An antibody Fv against glycine cleavage system H protein

The starting design is an antibody Fv that sits across strands and loops of glycine cleavage system H protein. Every structure and effect on binding described here is predicted by computation, not measured.

Target: MNIPDNLRYTKDHEWIKLLEDGLTALVGITDFAQSELGDIVFVETKPVGTKVAAHGTFGTVEAVKTVADLFAPAAGEIVEVNAGLDDAAIVNSDPYNEGWIVKMKLDNPADVEALLSPADYSALIGE

Starting design: VH: EVTLKESGPALVKPTQTLTLTCTFSGFSATSSSFSVGWIRQPPGKALEWLANIYRNDAKPYNPSLKNRLTISKDTSKNQVVLTMTNMDPVDTATYYCARLYLMYMVVWGQGTMVTVSS VL: DIQMTQSPSSLSASVGDRVTITCLASEDIHDKLAWYQQKPGKAPKLLIYAAGSLQSGVPSRFSGSGSGTDYTLTISSLQPEDFATYYCQQRYEMPLTFGGGTKVEIK

Predicted structure:
């Protein structure tokens, strides 16, 4: 499983990448999560402007065999939804780059440092 | 307004193939959220899910019936078609098509009763 | 496959009664549960999704609760139009499965 060194992770298999402005972040699901879900057919998100608590639901992934909730790694506001998700398969093929799901403006960007490191996430999924 | 309507034969003989058509309106087969499924209900009994179809043509089937079922869509006609082979009297049921959203049956057709007998 | 066990299979109640129907999943379904109402000769109608969320146009006397494997539909004050059969359905994992139904009859 691919676990990039520049991201932070959750127990629910989301990743977060703090952007260069130090205020906004991209959020998506891990390579492990997409492999466990199988073929993804639809991604629903809450609309731009929605405020979401840490571990609050910001969307849903529908795969052929199951449905999974998307939980916010940190509190903030959805400021952009990936228009590329019209082709939901990008979440399977490129979960860390083209397959990002939402951009969030974080209430407290320092909260990202409290999330799982790449090493801690690797240990969580047994790698 | 979202509507779906089932059509097909009311009577089928054992061993014959059943073909049902779901004609829908109020949503598009090209939408990223497109999902239509088939559910049946034997008289006086519980609901049984049969199959779904998605925009990308993914086609999950109930594994207990997988070898008997085929689902397809015609996006130009706003239709979904279910075919079920080797019909038996135990397959007597009302057959529904439904619009699914995140695997909930959010809108149902009125249903069509199919009787399987000699 | 996830089995859904509904209880009771039927009940008799009077207008104004509080009615409770239970649905037990064979494994944790993570609140991925819907409730449907079906009146005789009619198609089912979605009442509750995500275990406790009320579908648009459904009266507030209907409520859903529960988590994990145990889920409940409650009708706080039964009305004449509520005499129907109620089904739960899990959407956590394919195949999609329904409970056996609970028929609510007039006493």
């Amino acid at each position: 499983m691919n676990i990039p060194d520049n991201l932070r992770y959750t127990k629910d298999h989301e990743w977060i990448k703090l952007l260069e402005d130090g205020l906004t972040a991209l959020v998506g699901i891990t390579d492990f999560a997409q492999s466990e879900l199988g073929d993804i057919v639809f991604v629903e998100t809450k609309p731009v402007g929605t405020k979401v608590a840490a571990h609050g639901t910001f969307g849903t992934v529908e795969a052929v065999k199951t449905v999974a909730d998307l939980f916010a790694p940190a509190a903030g506001e959805i400021v952009e939804v990936n228009a590329g998700l019209d082709d939901a398969a990008i979440v399977n093929s490129d979960p860390y780059n083209e397959g990002w799901i939402v951009k969030m403006k974080l209430d407290n960007p320092a909260d990202v440092e409290a999330l799982l490191s790449p090493a801690d996430y690797s240990a969580l999924i047994g790698e | 307004e979202v509507t779906l309507k089932e059509s097909g034969p009311a009577l089928v003989k054992p061993t014959q193939t059943l073909t049902l058509t779901c004609t829908f309106s109020g949503f598009s087969a090209t939408s990223s959220s497109f999902s239509v499924g088939w559910i049946r209900q034997p008289p006086g009994k519980a609901l049984e899910w049969l199959a779904n179809i998605y925009r990308n043509d993914a086609k999950p089937y109930n594994p207990s019936l997988k070898n008997r079922l085929t689902i397809s869509k015609d996006t130009s006609k706003n239709q979904v078609v279910l075919t079920m082979t080797n019909m038996d009297p135990v397959d007597t049921a009302t057959y529904y098509c439904a619009r699914l959203y995140l695997m909930y049956m959010v809108v149902w057709g009125q249903g069509t009763m199919v009787t399987v007998s000699s | 496959d996830i089995q859904m066990t509904q209880s009771p299979s039927s009940l008799s109640a009077s207008v104004g009664d509080r009615v409770t129907i239970t649905c037990l999943a064979s494994e944790d379904i993570h609140d991925k549960l819907a409730w449907y109402q079906q009146k005789p000769g009619k198609a089912p109608k979605l009442l509750i999704y995500a275990a406790g969320s009320l579908q648009s146009g459904v009266p507030s006397r209907f409520s859903g609760s529960g988590s994990g494997t145990d889920y409940t539909l409650t009708i706080s004050s039964l009305q004449p139009e509520d005499f129907a059969t109620y089904y739960c359905q899990q959407r956590y994992e394919m195949p999609l499965t329904f409970g056996g139904g609970t028929k609510v009859e007039i006493k």

Numbering is sequential along each chain. The heavy chain gathers around target F42, hydrogen-bonds to target E62 and forms a salt bridge with target D86. The light chain meets target K65, T66, V67 and D69. Each variant is built on and compared with the template, the best design so far.

1. Heavy-chain S32I/S33W enlarges two serines that rest against target F42. The variant is predicted to bind much more weakly, and no reliable placement emerges. The bulky side chains may not fit beside the target's ring.

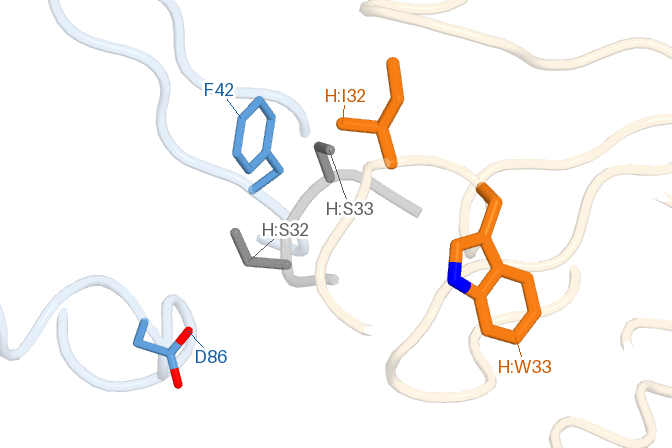
Heavy-chain S32I/S33W is overlaid on the earlier pose near target F42 and D86, with old side chains gray, new ones orange and target residues blue. The close-ups each come from a single predicted structure, whose polar contacts are dashed; some don't hold up in repeat predictions, and the text doesn't count them.

2. Heavy-chain S33I/L102F alters two neighbors of target F42, of which the leucine also touches target T60. The modelled interaction gets much weaker. The isoleucine keeps its contact, while the phenylalanine extends to target E44, V61 and E62. Crowding a nonpolar ring against carboxylates may cost more than the added contact returns.

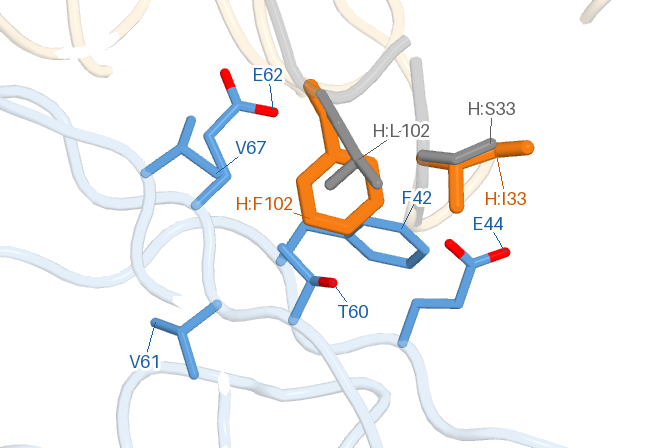
Heavy-chain S33I/L102F is shown with target F42, E44, T60 and E62.

3. Heavy-chain P60W replaces a proline lying against target V64, and light-chain E93D shortens a glutamate that grazes target K65 and T66. This variant is expected to be a weaker binder. The tryptophan adds contact with target K65, but heavy-chain Y54 loses its hydrogen bond to target E62, possibly a poor exchange.

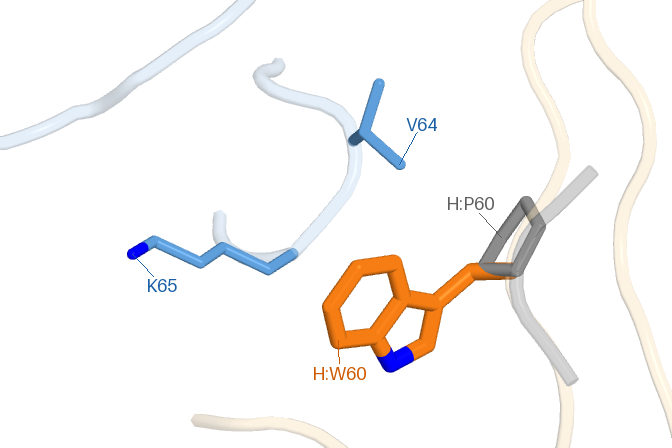
Heavy-chain P60W appears beside target V64 and K65.

4. Heavy-chain R55P/M103D replaces the arginine paired with target D86 and the methionine touching target E62, T66 and V67. Predicted binding is much weaker, and the complex has no dependable arrangement. Plausibly both contribute, since proline cannot form the salt bridge and aspartate brings like charge toward target E62.

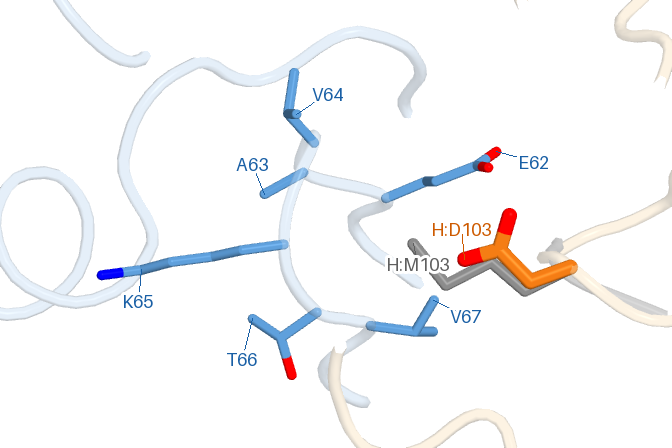
Heavy-chain M103D is overlaid on the earlier pose beside target E62 through V67.

5. Heavy-chain Y54R replaces a tyrosine that touches target V41 and hydrogen-bonds to E62, while light-chain Y92F alters a residue whose backbone bonds to target T66. The variant is predicted to bind more tightly and becomes the template. The arginine forms a salt bridge with target E62 and bonds to the backbone of A63 and V64. The phenylalanine adds a backbone-to-backbone bond with target V67. Either replacement could account for the gain.

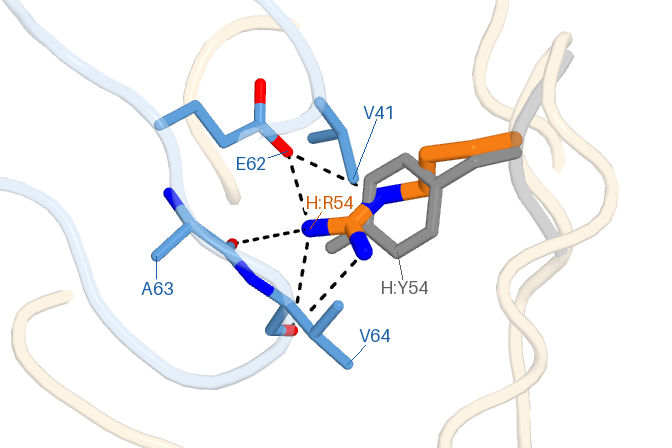
Heavy-chain Y54R is shown with target V41, E62, A63 and V64.

6. Heavy-chain S32D/Y101T changes two residues that flank target F42. The pair is expected to reduce affinity sharply. The Fv shifts, leaving the aspartate without a lasting partner and the threonine only brushing target E44. Heavy-chain S33 also leaves target F42, so lost packing around that ring is the likely cause.

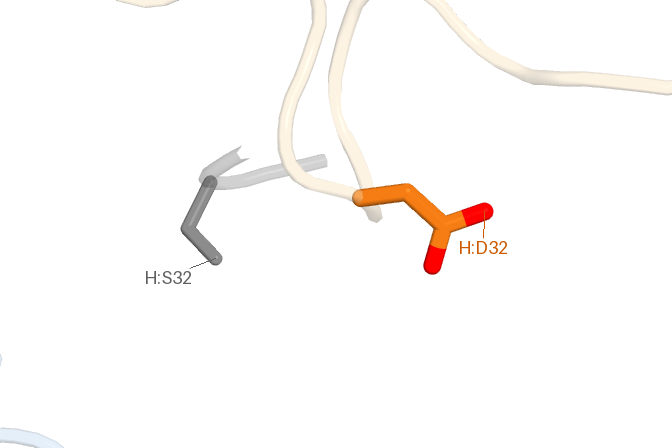
Heavy-chain S32D is shown with the old binder overlaid on the new pose and no target residue close enough to draw.

7. Heavy-chain M103R replaces the methionine lying along target K65, T66 and V67, and light-chain F92Y restores a hydroxyl to the residue backbone-bonded to the latter two. The modelled interaction gets weaker. The tyrosine keeps those bonds, and the arginine engages target E62 and the backbone from A63 to K65. However, heavy-chain R54 loses its bond to target V64, and heavy-chain P60 its packing there, suggesting that the arginine disturbs its neighbors.

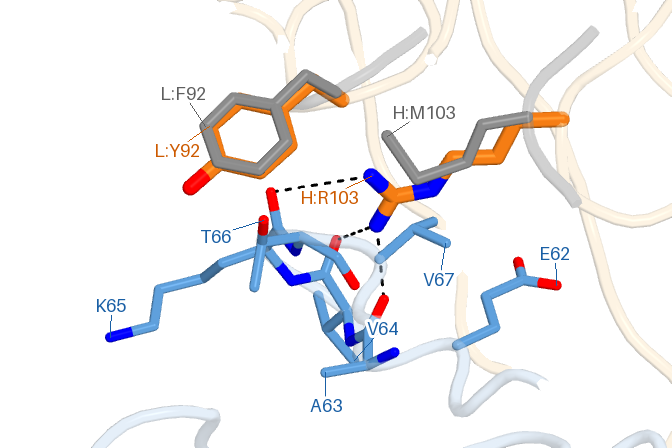
Heavy-chain M103R and light-chain F92Y appear beside target E62 through V67.

8. Heavy-chain Y101D removes a ring from beside target F42, and light-chain F92Y again alters the residue bonded to target T66 and V67. A weaker binder is expected. The aspartate lies near the like charge of target E44, the Fv moves, and heavy-chain S32 and S33 leave target F42. Repulsion and lost packing probably act together.

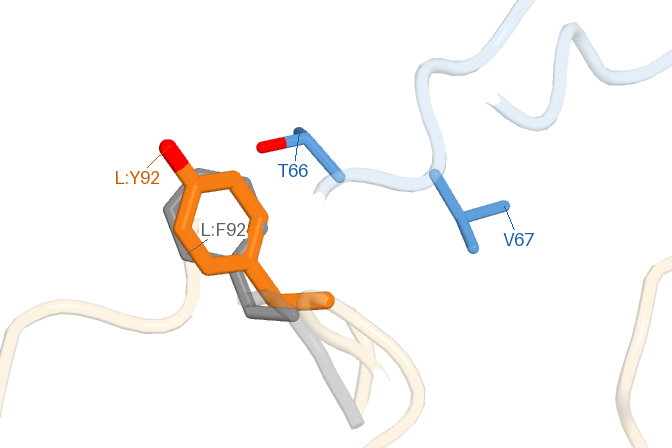
Light-chain F92Y is shown with target T66 and V67.

9. Heavy-chain R55K/M103K puts lysines in place of the arginine at target D86 and the methionine along target K65 to V67. Predicted affinity is about the same, so the template stays. Heavy-chain K103 forms a salt bridge with target E62 and bonds to the backbone of A63 and V64. Heavy-chain K55 keeps the salt bridge to target D86 but loses the bond to its backbone. A gain and a loss may cancel.

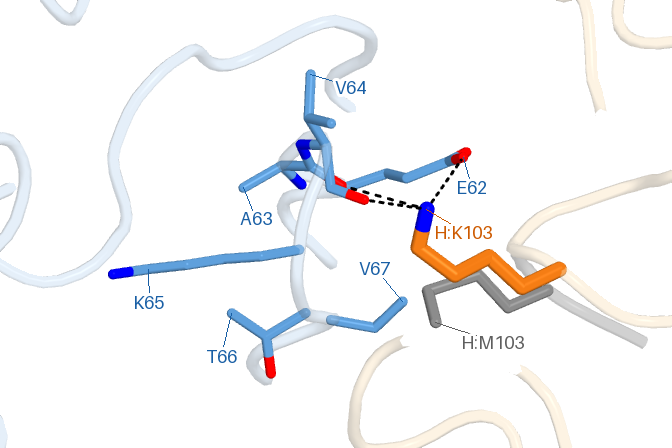
Heavy-chain M103K is shown with target E62 through V67.

10. Heavy-chain R55N shortens and neutralizes the partner of target D86, while light-chain M94Q replaces a methionine that meets target K65 through packing and a backbone bond. The variant is predicted to bind much more weakly. The glutamine preserves both contacts and adds a bond to the backbone of target V64, but the asparagine finds no stable partner. The missing salt bridge is the simplest explanation, though the glutamine may share the cost.

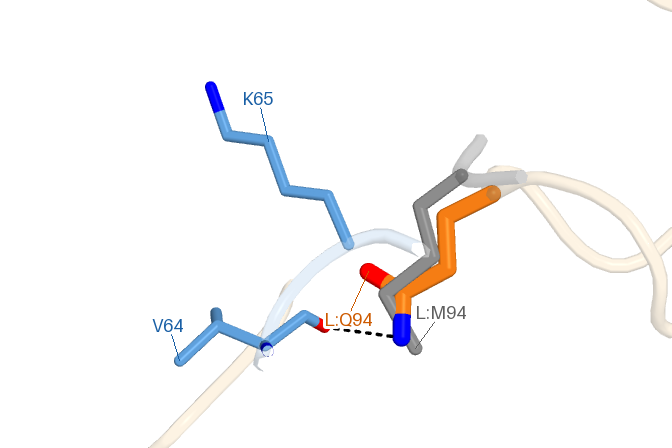
Light-chain M94Q appears beside target V64 and K65.

11. Heavy-chain S33K/N56D puts charges in place of a serine against target F42 and an asparagine that skims target V41. The modelled interaction gets much weaker, and the Fv cannot be placed with confidence. No contacts are available to explain this, although a long, charged side chain may suit the phenyl ring poorly.

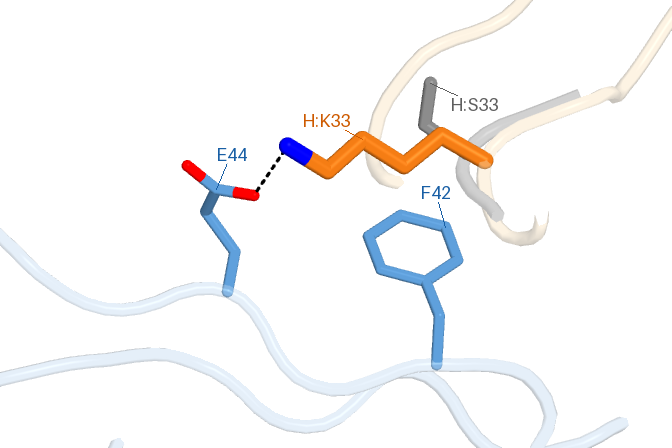
Heavy-chain S33K is shown with target F42 and E44.

12. Heavy-chain L102H replaces the leucine on target F42 and T60, and light-chain E93H the glutamate at the edge of target K65 and T66. This is expected to reduce affinity greatly. The heavy-chain histidine hydrogen-bonds to target E44 and E62, and the light-chain histidine to the backbone of target K65, while light-chain F92 loses its bond to target V67. The new bonds may not repay the cost of stripping water from polar groups.

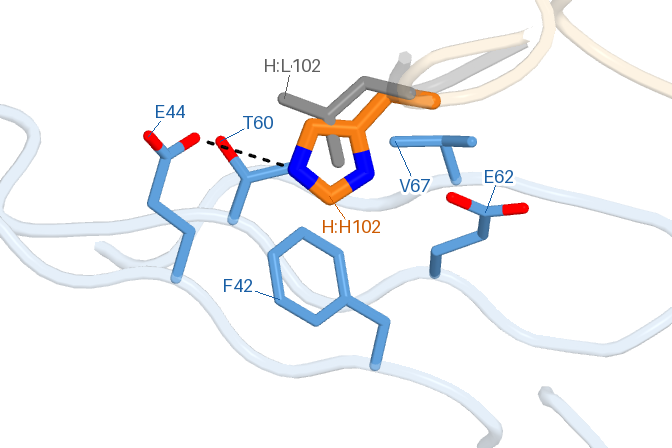
Heavy-chain L102H appears among target F42, E44, T60, E62 and V67.

13. Heavy-chain M103K replaces the methionine along target K65 to V67, and light-chain M94V the one against target K65. The variant is expected to be a stronger binder, and both replacements enter the template. The lysine again pairs with target E62 and bonds to the backbone of A63 and V64, while the valine preserves the methionine's contacts. Heavy-chain Y101 gains a hydrogen bond to target E44. Unlike variant 9, this one retains heavy-chain R55, which may let a benefit of the lysine show, although the valine could also contribute.

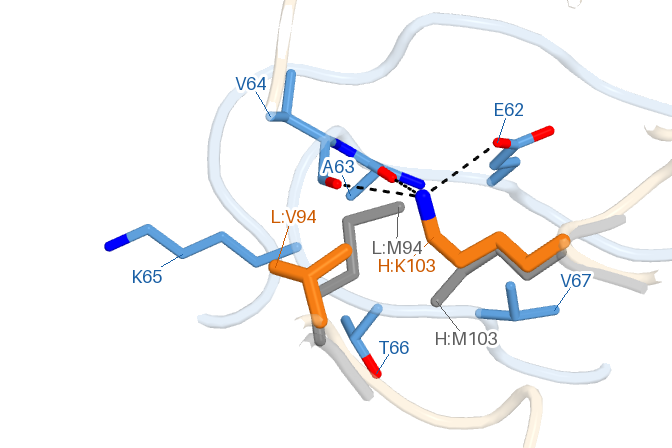
Heavy-chain M103K and light-chain M94V are shown with target E62 through V67.

14. Heavy-chain R55P/Y101F changes the partner of target D86 and the tyrosine that touches target F42 and hydrogen-bonds to E44. Much weaker binding is predicted, with no trustworthy model of the complex. Neither new side chain can make its predecessor's polar bonds, and the proline, shared with variant 4, may also distort its loop.

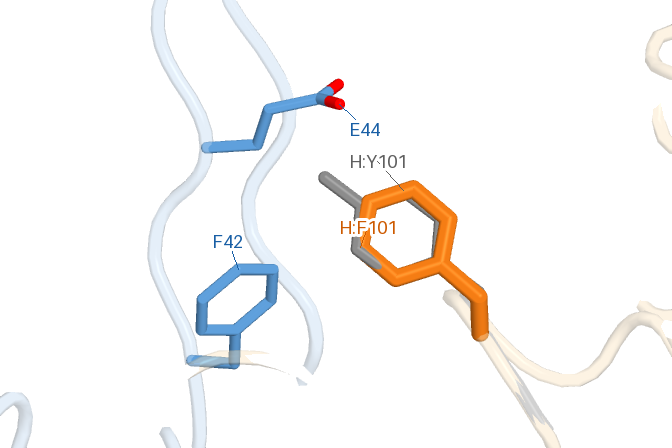
Heavy-chain Y101F is overlaid on the earlier pose near target F42 and E44.

15. Heavy-chain K103R exchanges the lysine paired with target E62, and light-chain V94Q the valine against target K65. The modelled interaction weakens greatly. The arginine bonds to the target backbone from A63 to K65 but here lacks the salt bridge. The glutamine keeps the backbone bond to target K65 without the packing. Either loss could matter.

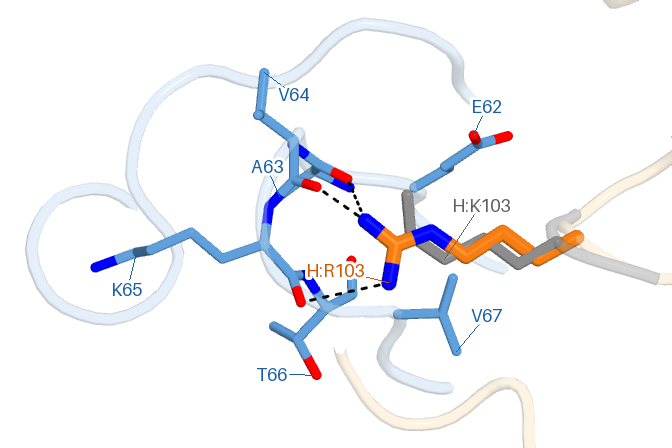
Heavy-chain K103R appears beside target E62 through V67.

16. Heavy-chain S33I/A58Y enlarges the serine at target F42 and an alanine that just reaches target V41 and V64. The variant is predicted to bind more weakly. The isoleucine stays on target F42, and the tyrosine covers target D39, V41 and V64. Heavy-chain R54 loses its bond to the backbone of target V41, but otherwise the contacts do little to explain the result.

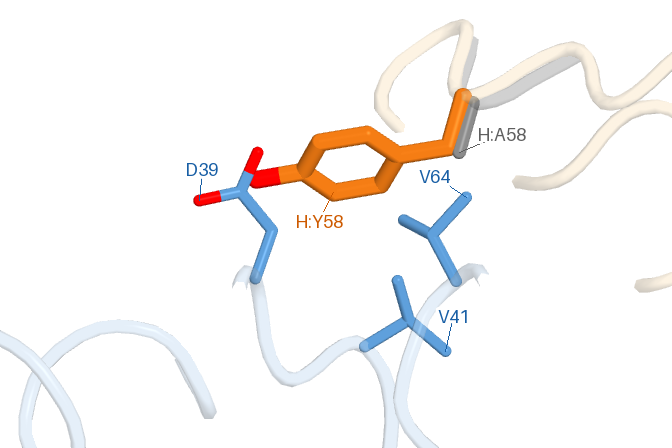
Heavy-chain A58Y is shown with target D39, V41 and V64.

17. Heavy-chain R54Y returns tyrosine to a position where arginine touches target V41 and F42 and pairs with E62, while light-chain R91A trims a residue that only grazes target V67. The pair is expected to enhance affinity and is carried forward. The tyrosine rests on target V41 and E62 and hydrogen-bonds to the latter, and the alanine remains peripheral. With heavy-chain K103 already paired to target E62, a second cation may be unnecessary, or the gain may come from removing the little-used light-chain arginine.

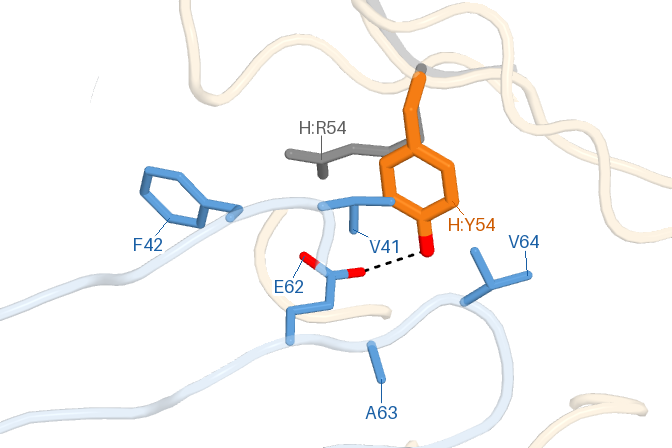
Heavy-chain R54Y appears with target V41, F42, E62, A63 and V64.

Variant 17 is the best design overall and is predicted to bind much more tightly than the start, with a confidently modelled interface. It differs from the start by heavy-chain M103K and light-chain R91A/Y92F/M94V.

Final design: VH: EVTLKESGPALVKPTQTLTLTCTFSGFSATSSSFSVGWIRQPPGKALEWLANIYRNDAKPYNPSLKNRLTISKDTSKNQVVLTMTNMDPVDTATYYCARLYLKYMVVWGQGTMVTVSS VL: DIQMTQSPSSLSASVGDRVTITCLASEDIHDKLAWYQQKPGKAPKLLIYAAGSLQSGVPSRFSGSGSGTDYTLTISSLQPEDFATYYCQQAFEVPLTFGGGTKVEIK

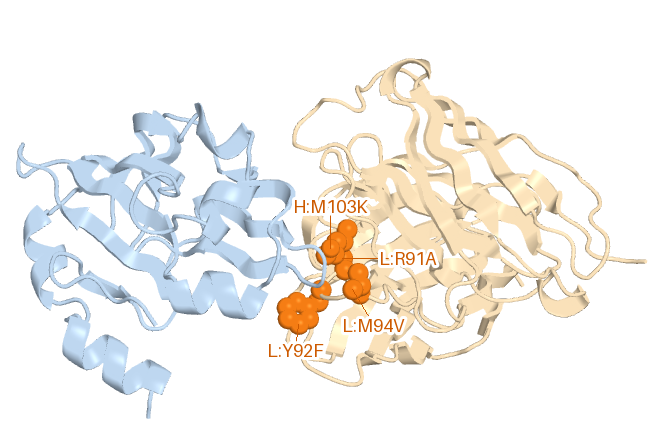
The final complex is shown with the target pale blue, the binder pale orange and side chains that differ from the start as orange spheres.

The predictions favor a binder that pairs the target's acidic residues with well-placed cations: heavy-chain R55 at target D86, heavy-chain K103 at target E62, and the unvaried light-chain K32 at target D69. Around target F42 they favor a small heavy-chain S33, an aromatic Y101 and an aliphatic L102. Heavy-chain position 54 donates a hydrogen bond to target E62, with tyrosine serving once the lysine is present. Light-chain F92 and V94 carry nonpolar side chains and hold target K65 to V67 through their backbones.

Because replacements come in pairs, these individual preferences are inferences. The predictions disfavor bulk at heavy-chain position 33, loss of the cation at 55, acids at 101 or 103, rings at 102 and arginine at 103, as well as glutamine at light-chain position 94. They favor preserving the packing around target F42 and the key salt bridges over simply adding contacts.